# Minibinder substitutions against the 3-isopropylmalate dehydratase small subunit

The target was the small subunit of 3-isopropylmalate dehydratase.

Target sequence: MQKIIEGRALKLGDDIDTDSILPGRYLTLSKAEDLGKHVMEGYDLHYKDKIREGDVLVAGSNFGCGSSREHAPIAIKAAGIQAVVAKSFARIFYRNATNIGLPLVEAPNGPDEIDEEDIVKLNLEEGSMKNMSKDKEYKTTKLPPFMFEILENGGLIDYLNNTEFKE

Starting binder sequence: QIRLNSEPIRGLLEVIEWIFGPPSPDERRKLNRANSLLDEFERTGDQRLLNMIKDIMLELAFSQ

Here is the predicted structure of the unmutated complex.
């Protein structure tokens, strides 16, 4: 089964760290909806105001670098972001996002040619990103089949909690 | 809701290792233990071993 995500691109640069995504003063917040209100406040104080449900973040290299913060991908997902596309991700951010069911797409080429508000279409199974606004397509990393089952069930933690291992 | 037998469980371990890559020494030890428990399950049929594997996977998911 193909997994397709289509959304409006919100453009970011390189080395977007976890403090940019969610400043440390908000780590005491417990509810995802509260975290989502402060997404990207370390990058731009008013960034949350331009986010619409279903948007896709498109970033450069090393997205999610810095210290480990599970709150960062939670805030992104809670703000209504469907997925993050980047040239590369910090591996600990990748783990934390997978744990909570935020799809991440590695696209070595293409992010620099995506402009703010372009419409992008991600085919996670086939490993492609299409800029629908410019009619141009790029290869992305394919997600392994089991990853779709994990993501569809809300991430690795929820998947494991809802799965019985039995023969 | 979801039920996994031993073969899909090995596939899940492989994806977890892929997510972690490369795993720390402690994470490697846990992955190795989970695979060993799965091998033992295939020999014995002891359902308790599958629960131990799931516990290890949850520990891995929460590791930093």
């Amino acid at each position: 089964m193909q997994k397709i995500i289509e959304g409006r691109a919100l453009k970011l640069g390189d080395d977007i760290d976890t403090d940019s995504i969610l400043p440390g003063r908000y780590l005491t917040l417990s509810k995802a909806e509260d975290l989502g209100k402060h997404v990207m406040e370390g990058y731009d104080l008013h960034y949350k105001d331009k986010i619409r449900e279903g948007d896709v973040l498109v970033a450069g290299s090393n997205f999610g670098c810095g210290s480990s913060r599970e709150h960062a991908p939670i805030a992104i997902k809670a703000a209504g972001i469907q997925a993050v596309v980047a040239k590369s991700f910090a591996r600990i951010f990748y783990r934390n996002a997978t744990n909570i069911g935020l799809p991440l797409v590695e696209a070595p080429n293409g992010p620099d040619e995506i402009d703010e508000e372009d419409i992008v279409k991600l085919n996670l199974e086939e490993g492609s990103m299409k800029n629908m606004s410019k009619d141009k397509e790029y290869k992305t990393t394919k997600l392994p089949p089991f990853m779709f089952e994990i993501l569809e069930n809300g991430g690795l933690i929820d998947y494991l909690n809802n799965t019985e291992f039995k023969e | 809701q979801i039920r996994l037998n031993s073969e899909p469980i090995r596939g899940l371990l492989e994806v977890i290792e892929w997510i972690f890559g490369p795993p720390s020494p402690d994470e490697r030890r846990k992955l190795n233990r989970a695979n060993s428990l799965l091998d033992e399950f295939e020999r014995t049929g002891d359902q308790r071993l599958l629960n131990m594997i799931k516990d290890i996977m949850l520990e891995l998911a929460f590791s930093q």

All structures and binding effects described here were computed, and none was measured experimentally.

## E27R and L50F

With E27R and L50F, the modelled interface deteriorated sharply, and the starting design remained the parent sequence. Binder Glu27 had formed a salt bridge with target Arg95, while Leu50 lay against target Phe165 and Lys166. Charge repulsion and crowding were plausible causes, but the variant could not be placed reliably.

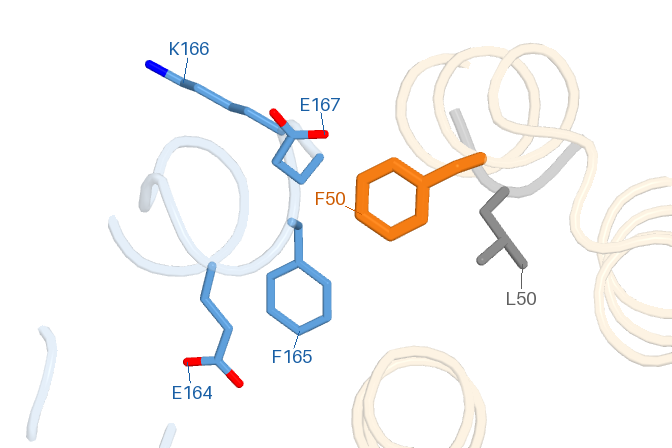
L50F is shown with the old side chain in gray, the new one in orange and target Glu164 to Glu167 in blue. Each close-up shows one of several predicted models, with close polar atoms joined by dashes; only those that persist from model to model count as bonds in the text.

## I19V and L50D

I19V with L50D gave a far poorer predicted binder. Shortening binder residue 19 traded target Met147 for Tyr94, and Asp50 put a charge beside target Phe165 while losing Lys166. Binder Ile2 also lost its backbone hydrogen bonds to the target, suggesting a disturbance beyond the substituted sites.

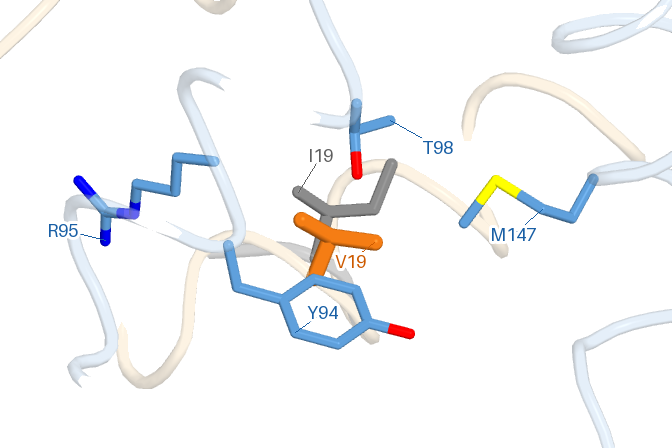
I19V appears with target Tyr94, Arg95, Thr98 and Met147.

## S6A and F41Q

The pair S6A and F41Q was disfavored by the calculation. Binder Ser6 had hydrogen-bonded to target Glu167, and Phe41 had rested against it. Neither replacement kept a steady contact, so the hold on the target's C-terminus probably loosened.

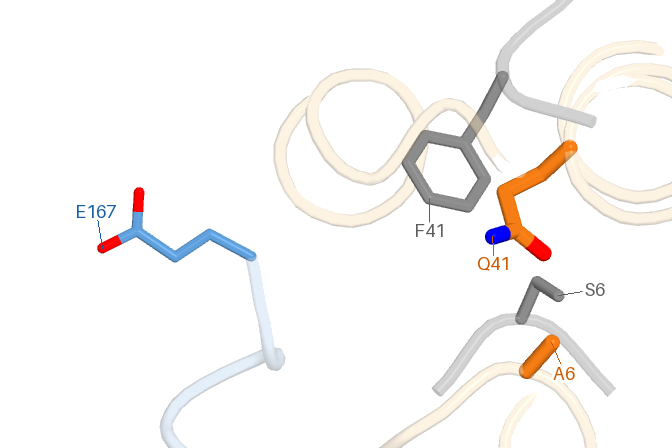
S6A and F41Q are drawn with target Glu167.

## V15T and L58F

V15T and L58F improved the modelled interface and entered the parent sequence. In the binder's first helix, Thr15 kept target Phe146 but lost Pro144. In the third, the larger Phe58 retained target Leu160 and reached Asn161. This broader coverage may have helped, although neither substitution was tested alone.

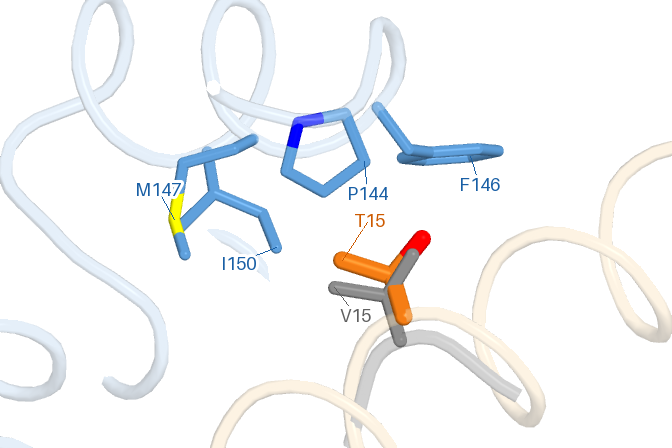
V15T is shown with target Pro144, Phe146, Met147 and Ile150.

## R3Y, F41I and F58E

Combining R3Y, F41I and F58E was expected to reduce affinity greatly. No dependable model of the complex emerged. Replacing the binder's ring beside target Leu160 with a carboxylate may have been costly, but the other substitutions, near target Glu164 and Glu167, could also have contributed.

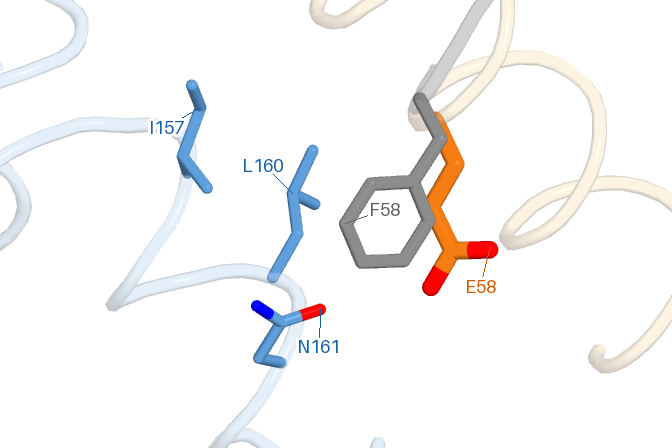
F58E appears with target Ile157, Leu160 and Asn161.

## R3M, G11A and F41H

The variant carrying R3M, G11A and F41H was a better predicted binder and became the parent sequence. On the binder's strand, Arg3 had only grazed target Glu164, whereas Met3 lay along both Glu164 and Lys166. Ala11 brought a methyl group against target Phe146, and His41 added a hydrogen bond to target Glu167 that a phenyl ring cannot supply. Any of the three could have helped.

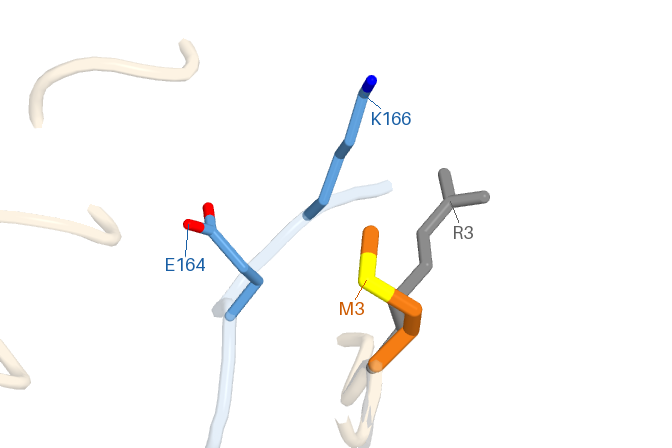
R3M is drawn with target Glu164 and Lys166.

## I53M and K54P

I53M with K54P was strongly disfavored. Binder Lys54 had hydrogen-bonded to the backbone of target Leu160 and Thr163. Proline lost those bonds and probably strained the third helix. Met53 made no steady contact, though Ile53 had scarcely reached the target either.

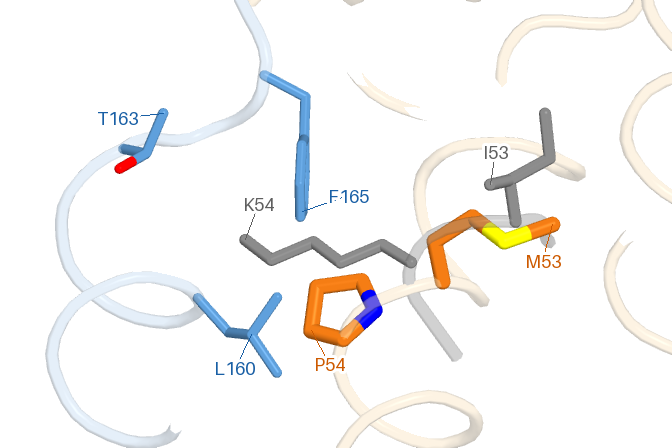
K54P and I53M appear with target Leu160, Thr163 and Phe165.

## L4F, I16L and E27W

After L4F, I16L and E27W, the modelled interface deteriorated severely. Binder Leu4 had nestled among target Phe146, Tyr159, Thr163 and Phe165, with its backbone paired to Glu164 and Lys166. Phe4 lost all of this, perhaps because the ring did not fit. Trp27 gave up the salt bridge to target Arg95, while Leu16 preserved the contact with target Leu156.

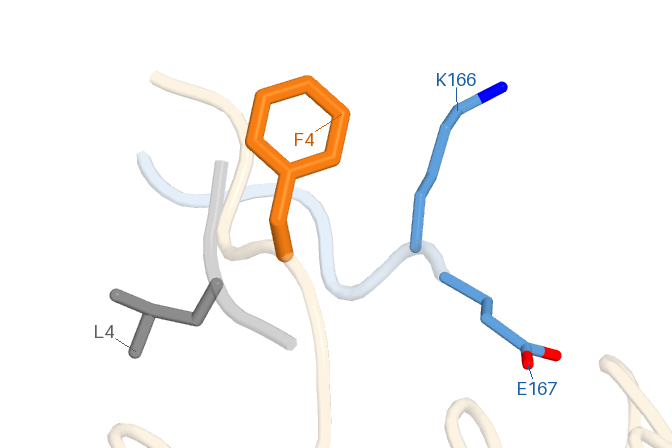
L4F is shown with target Lys166 and Glu167, the old binder overlaid on the new pose.

## A11H and I16R

A11H and I16R produced a much poorer predicted binder. His11 still met target Phe146, but binder residue 16 exchanged a nonpolar contact with target Leu156 for a position near Arg91 and Arg95. Repulsion among the arginines was a likely cause.

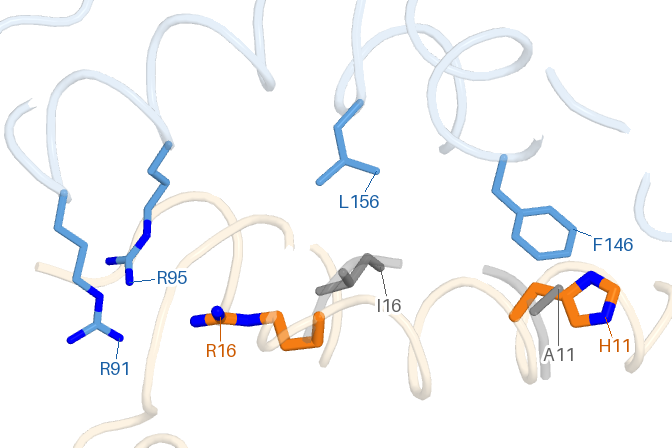
A11H and I16R are drawn with target Arg91, Arg95, Phe146 and Leu156.

## T15V, H41F and K54R

Together, T15V, H41F and K54R were expected to lower affinity substantially. Binder Val15 kept target Phe146 but not Met147, and Phe41 lost target Glu167. Arg54 bonded to target Asn161 instead of the Leu160 and Thr163 backbone, suggesting that positive charge alone did not reproduce lysine's fit.

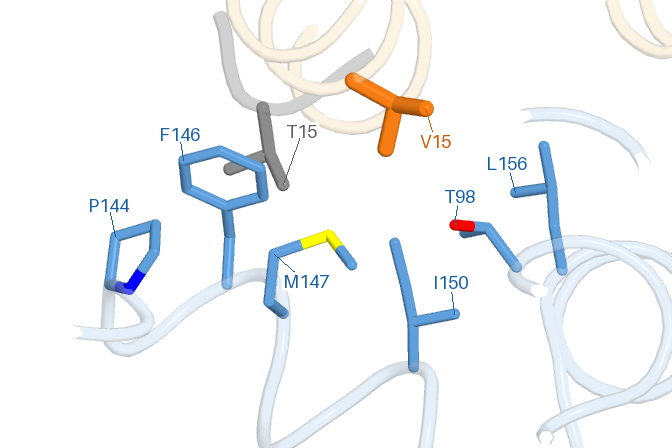
T15V appears among target residues including Pro144, Phe146, Met147 and Ile150.

## I9A and F62L

I9A plus F62L made a poorer predicted binder. Ala9 only brushed target Phe165, which Ile9 had covered, while binder Leu62 kept the contact with target Ile157. Both side chains were smaller, so less nonpolar surface was probably buried.

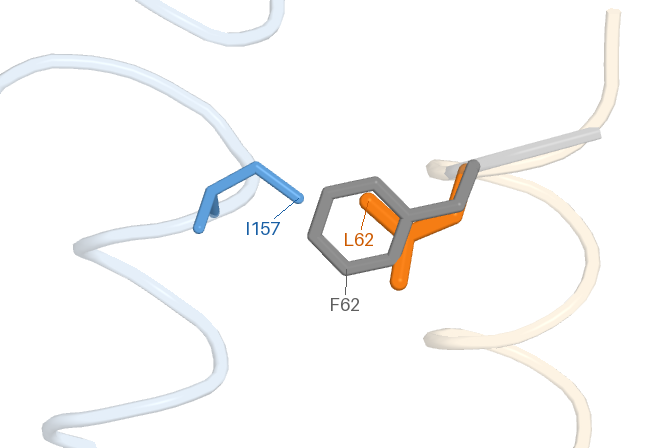
F62L is shown with target Ile157.

## P8G and F20I

P8G and F20I were favored by the calculation and joined the parent sequence. Binder residue 20 stayed against target Arg95, but its backbone hydrogen bond moved from Arg95 to Arg91, and the backbone of binder Ser63 now bonded to Arg95. Gly8, like proline, hardly met target Phe146. Binder Leu12 and Phe58 also reached target Phe165 and Ile157, respectively, so the helices may have settled more closely.

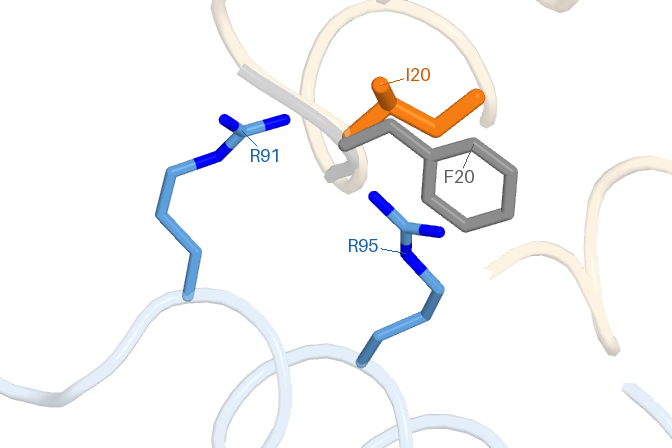
F20I is drawn with target Arg91 and Arg95.

## M3F and S63E

M3F with S63E left predicted binding essentially unchanged and was not retained. Binder Phe3 covered target Glu164 and Lys166 as methionine had. Residue 63 bonded to target Arg95 through its backbone, which may explain the tolerance for a new side chain.

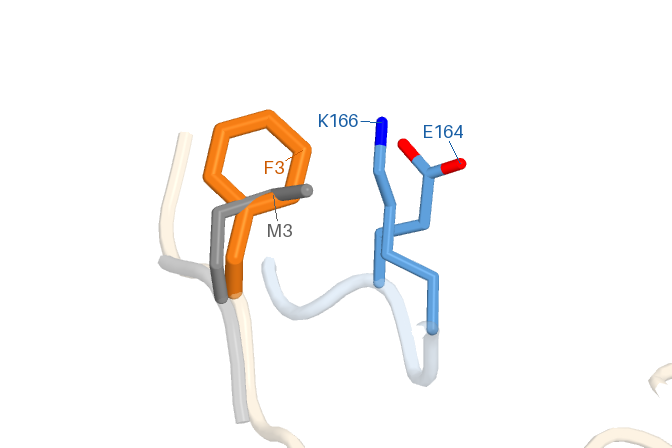
M3F appears with target Glu164 and Lys166.

## T15W and Q47R

With T15W and Q47R, the modelled interface deteriorated. Binder Trp15 extended beyond target Phe146 to Glu149, Ile150 and Tyr159, and Arg47 gained a salt bridge to target Glu167. However, binder Leu4 and Ala11 both lost target Phe146, suggesting that the indole displaced existing contacts.

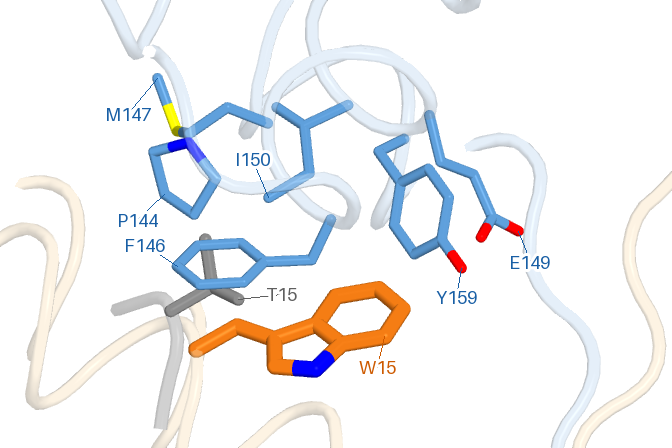
T15W is shown among target residues including Phe146, Glu149, Ile150 and Tyr159.

## M3R and T15V

The reversions M3R and T15V were about neutral in the calculation, and the parent sequence stood. Binder Arg3 formed a salt bridge with target Glu164, and Val15 kept target Phe146. This hinted that the earlier gains owed more to the substitutions accompanying R3M and V15T.

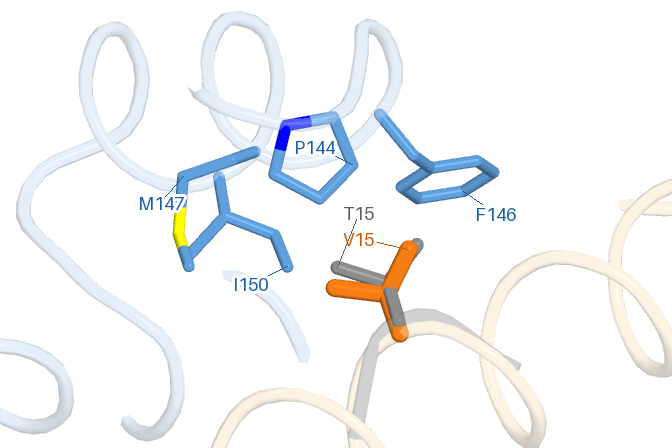
T15V is drawn with target Pro144, Phe146, Met147 and Ile150.

## L12I and K54L

L12I and K54L were expected to reduce affinity. Binder Ile12, branched closer to the backbone, kept target Phe146 and Tyr159 but lost Ile150 and Phe165. Leu54 preserved lysine's nonpolar contacts but had no amine to bond with the target backbone. Either loss could have mattered.

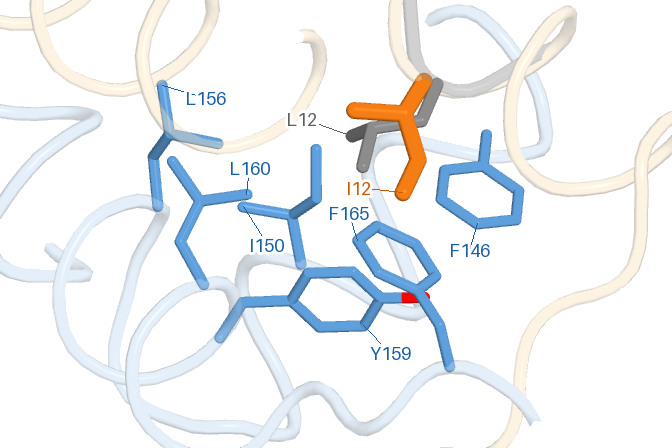
L12I appears among target residues including Phe146, Ile150, Tyr159 and Phe165.

## L50N and F58I

The variant with L50N and F58I was disfavored. Binder Asn50 gained a hydrogen bond to the backbone of target Phe165 but lost Lys166, while Ile58 kept target Leu160 without Ile157 or Asn161. The new bond apparently did not offset the reduced coverage.

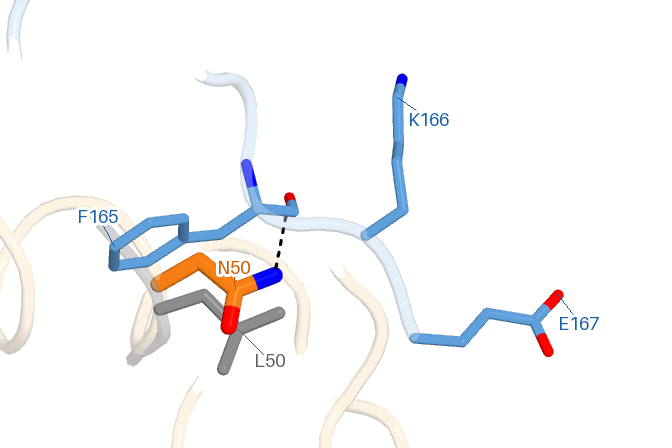
L50N is shown with target Phe165, Lys166 and Glu167.

## L12R and F58V

L12R with F58V yielded a far poorer predicted binder, whose position on the target remained uncertain. Binder Leu12 had sat among target Phe146, Ile150, Tyr159 and Phe165, where burying a charge would probably be costly. Val58 also offered less surface than phenylalanine.

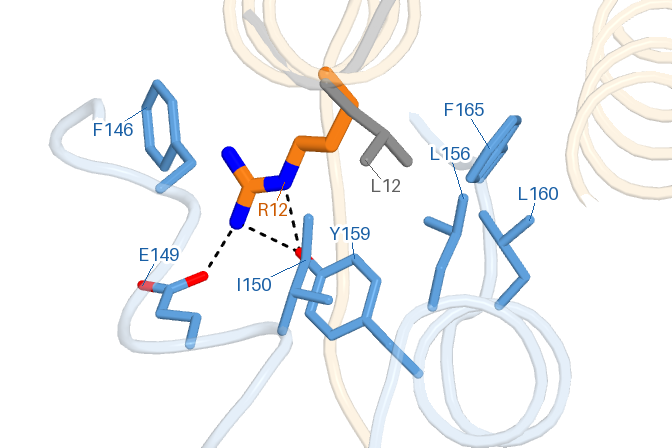
L12R is drawn among target residues including Phe146, Ile150, Tyr159 and Phe165.

## The final design and the target's preferences

The best design carried R3M, P8G, G11A, V15T, F20I, F41H and L58F. It was a far better predicted binder than the starting design, and its interface was modelled with confidence.

Final binder sequence: QIMLNSEGIRALLETIEWIIGPPSPDERRKLNRANSLLDEHERTGDQRLLNMIKDIMFELAFSQ

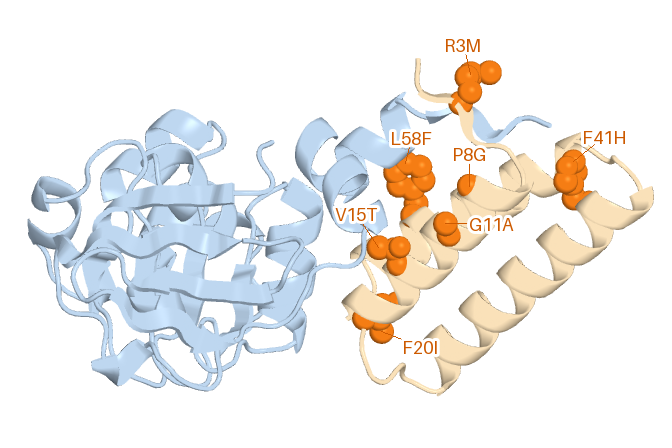
The final complex shows the target in pale blue and the binder in pale orange, with side chains that differ from the start as orange spheres.

The predictions favored a binder strand whose Ile2 and Leu4 paired with the target backbone from Asn162 to Lys166. Leucines at binder positions 4 and 12, supported by Ile9 and Leu50, covered the nonpolar patch around target Phe146, Tyr159 and Phe165. Hydrophobic side chains at binder positions 16, 18 and 19 and phenylalanines at 58 and 62 extended that surface.

Among polar contacts, the predictions favored keeping binder Glu27 opposite target Arg95, Lys54 against the target backbone, and Ser6 and His41 beside target Glu167. Binder positions 3 and 63 tolerated varied chemistry, while position 15 accepted the small threonine or valine.

Disfavored variants included those with charges at binder positions 12, 16, 50 or 58, aromatic bulk at 4, 15 or 50, or proline, arginine or leucine at 54. Because substitutions always came in groups, these preferences for individual positions remained inferences.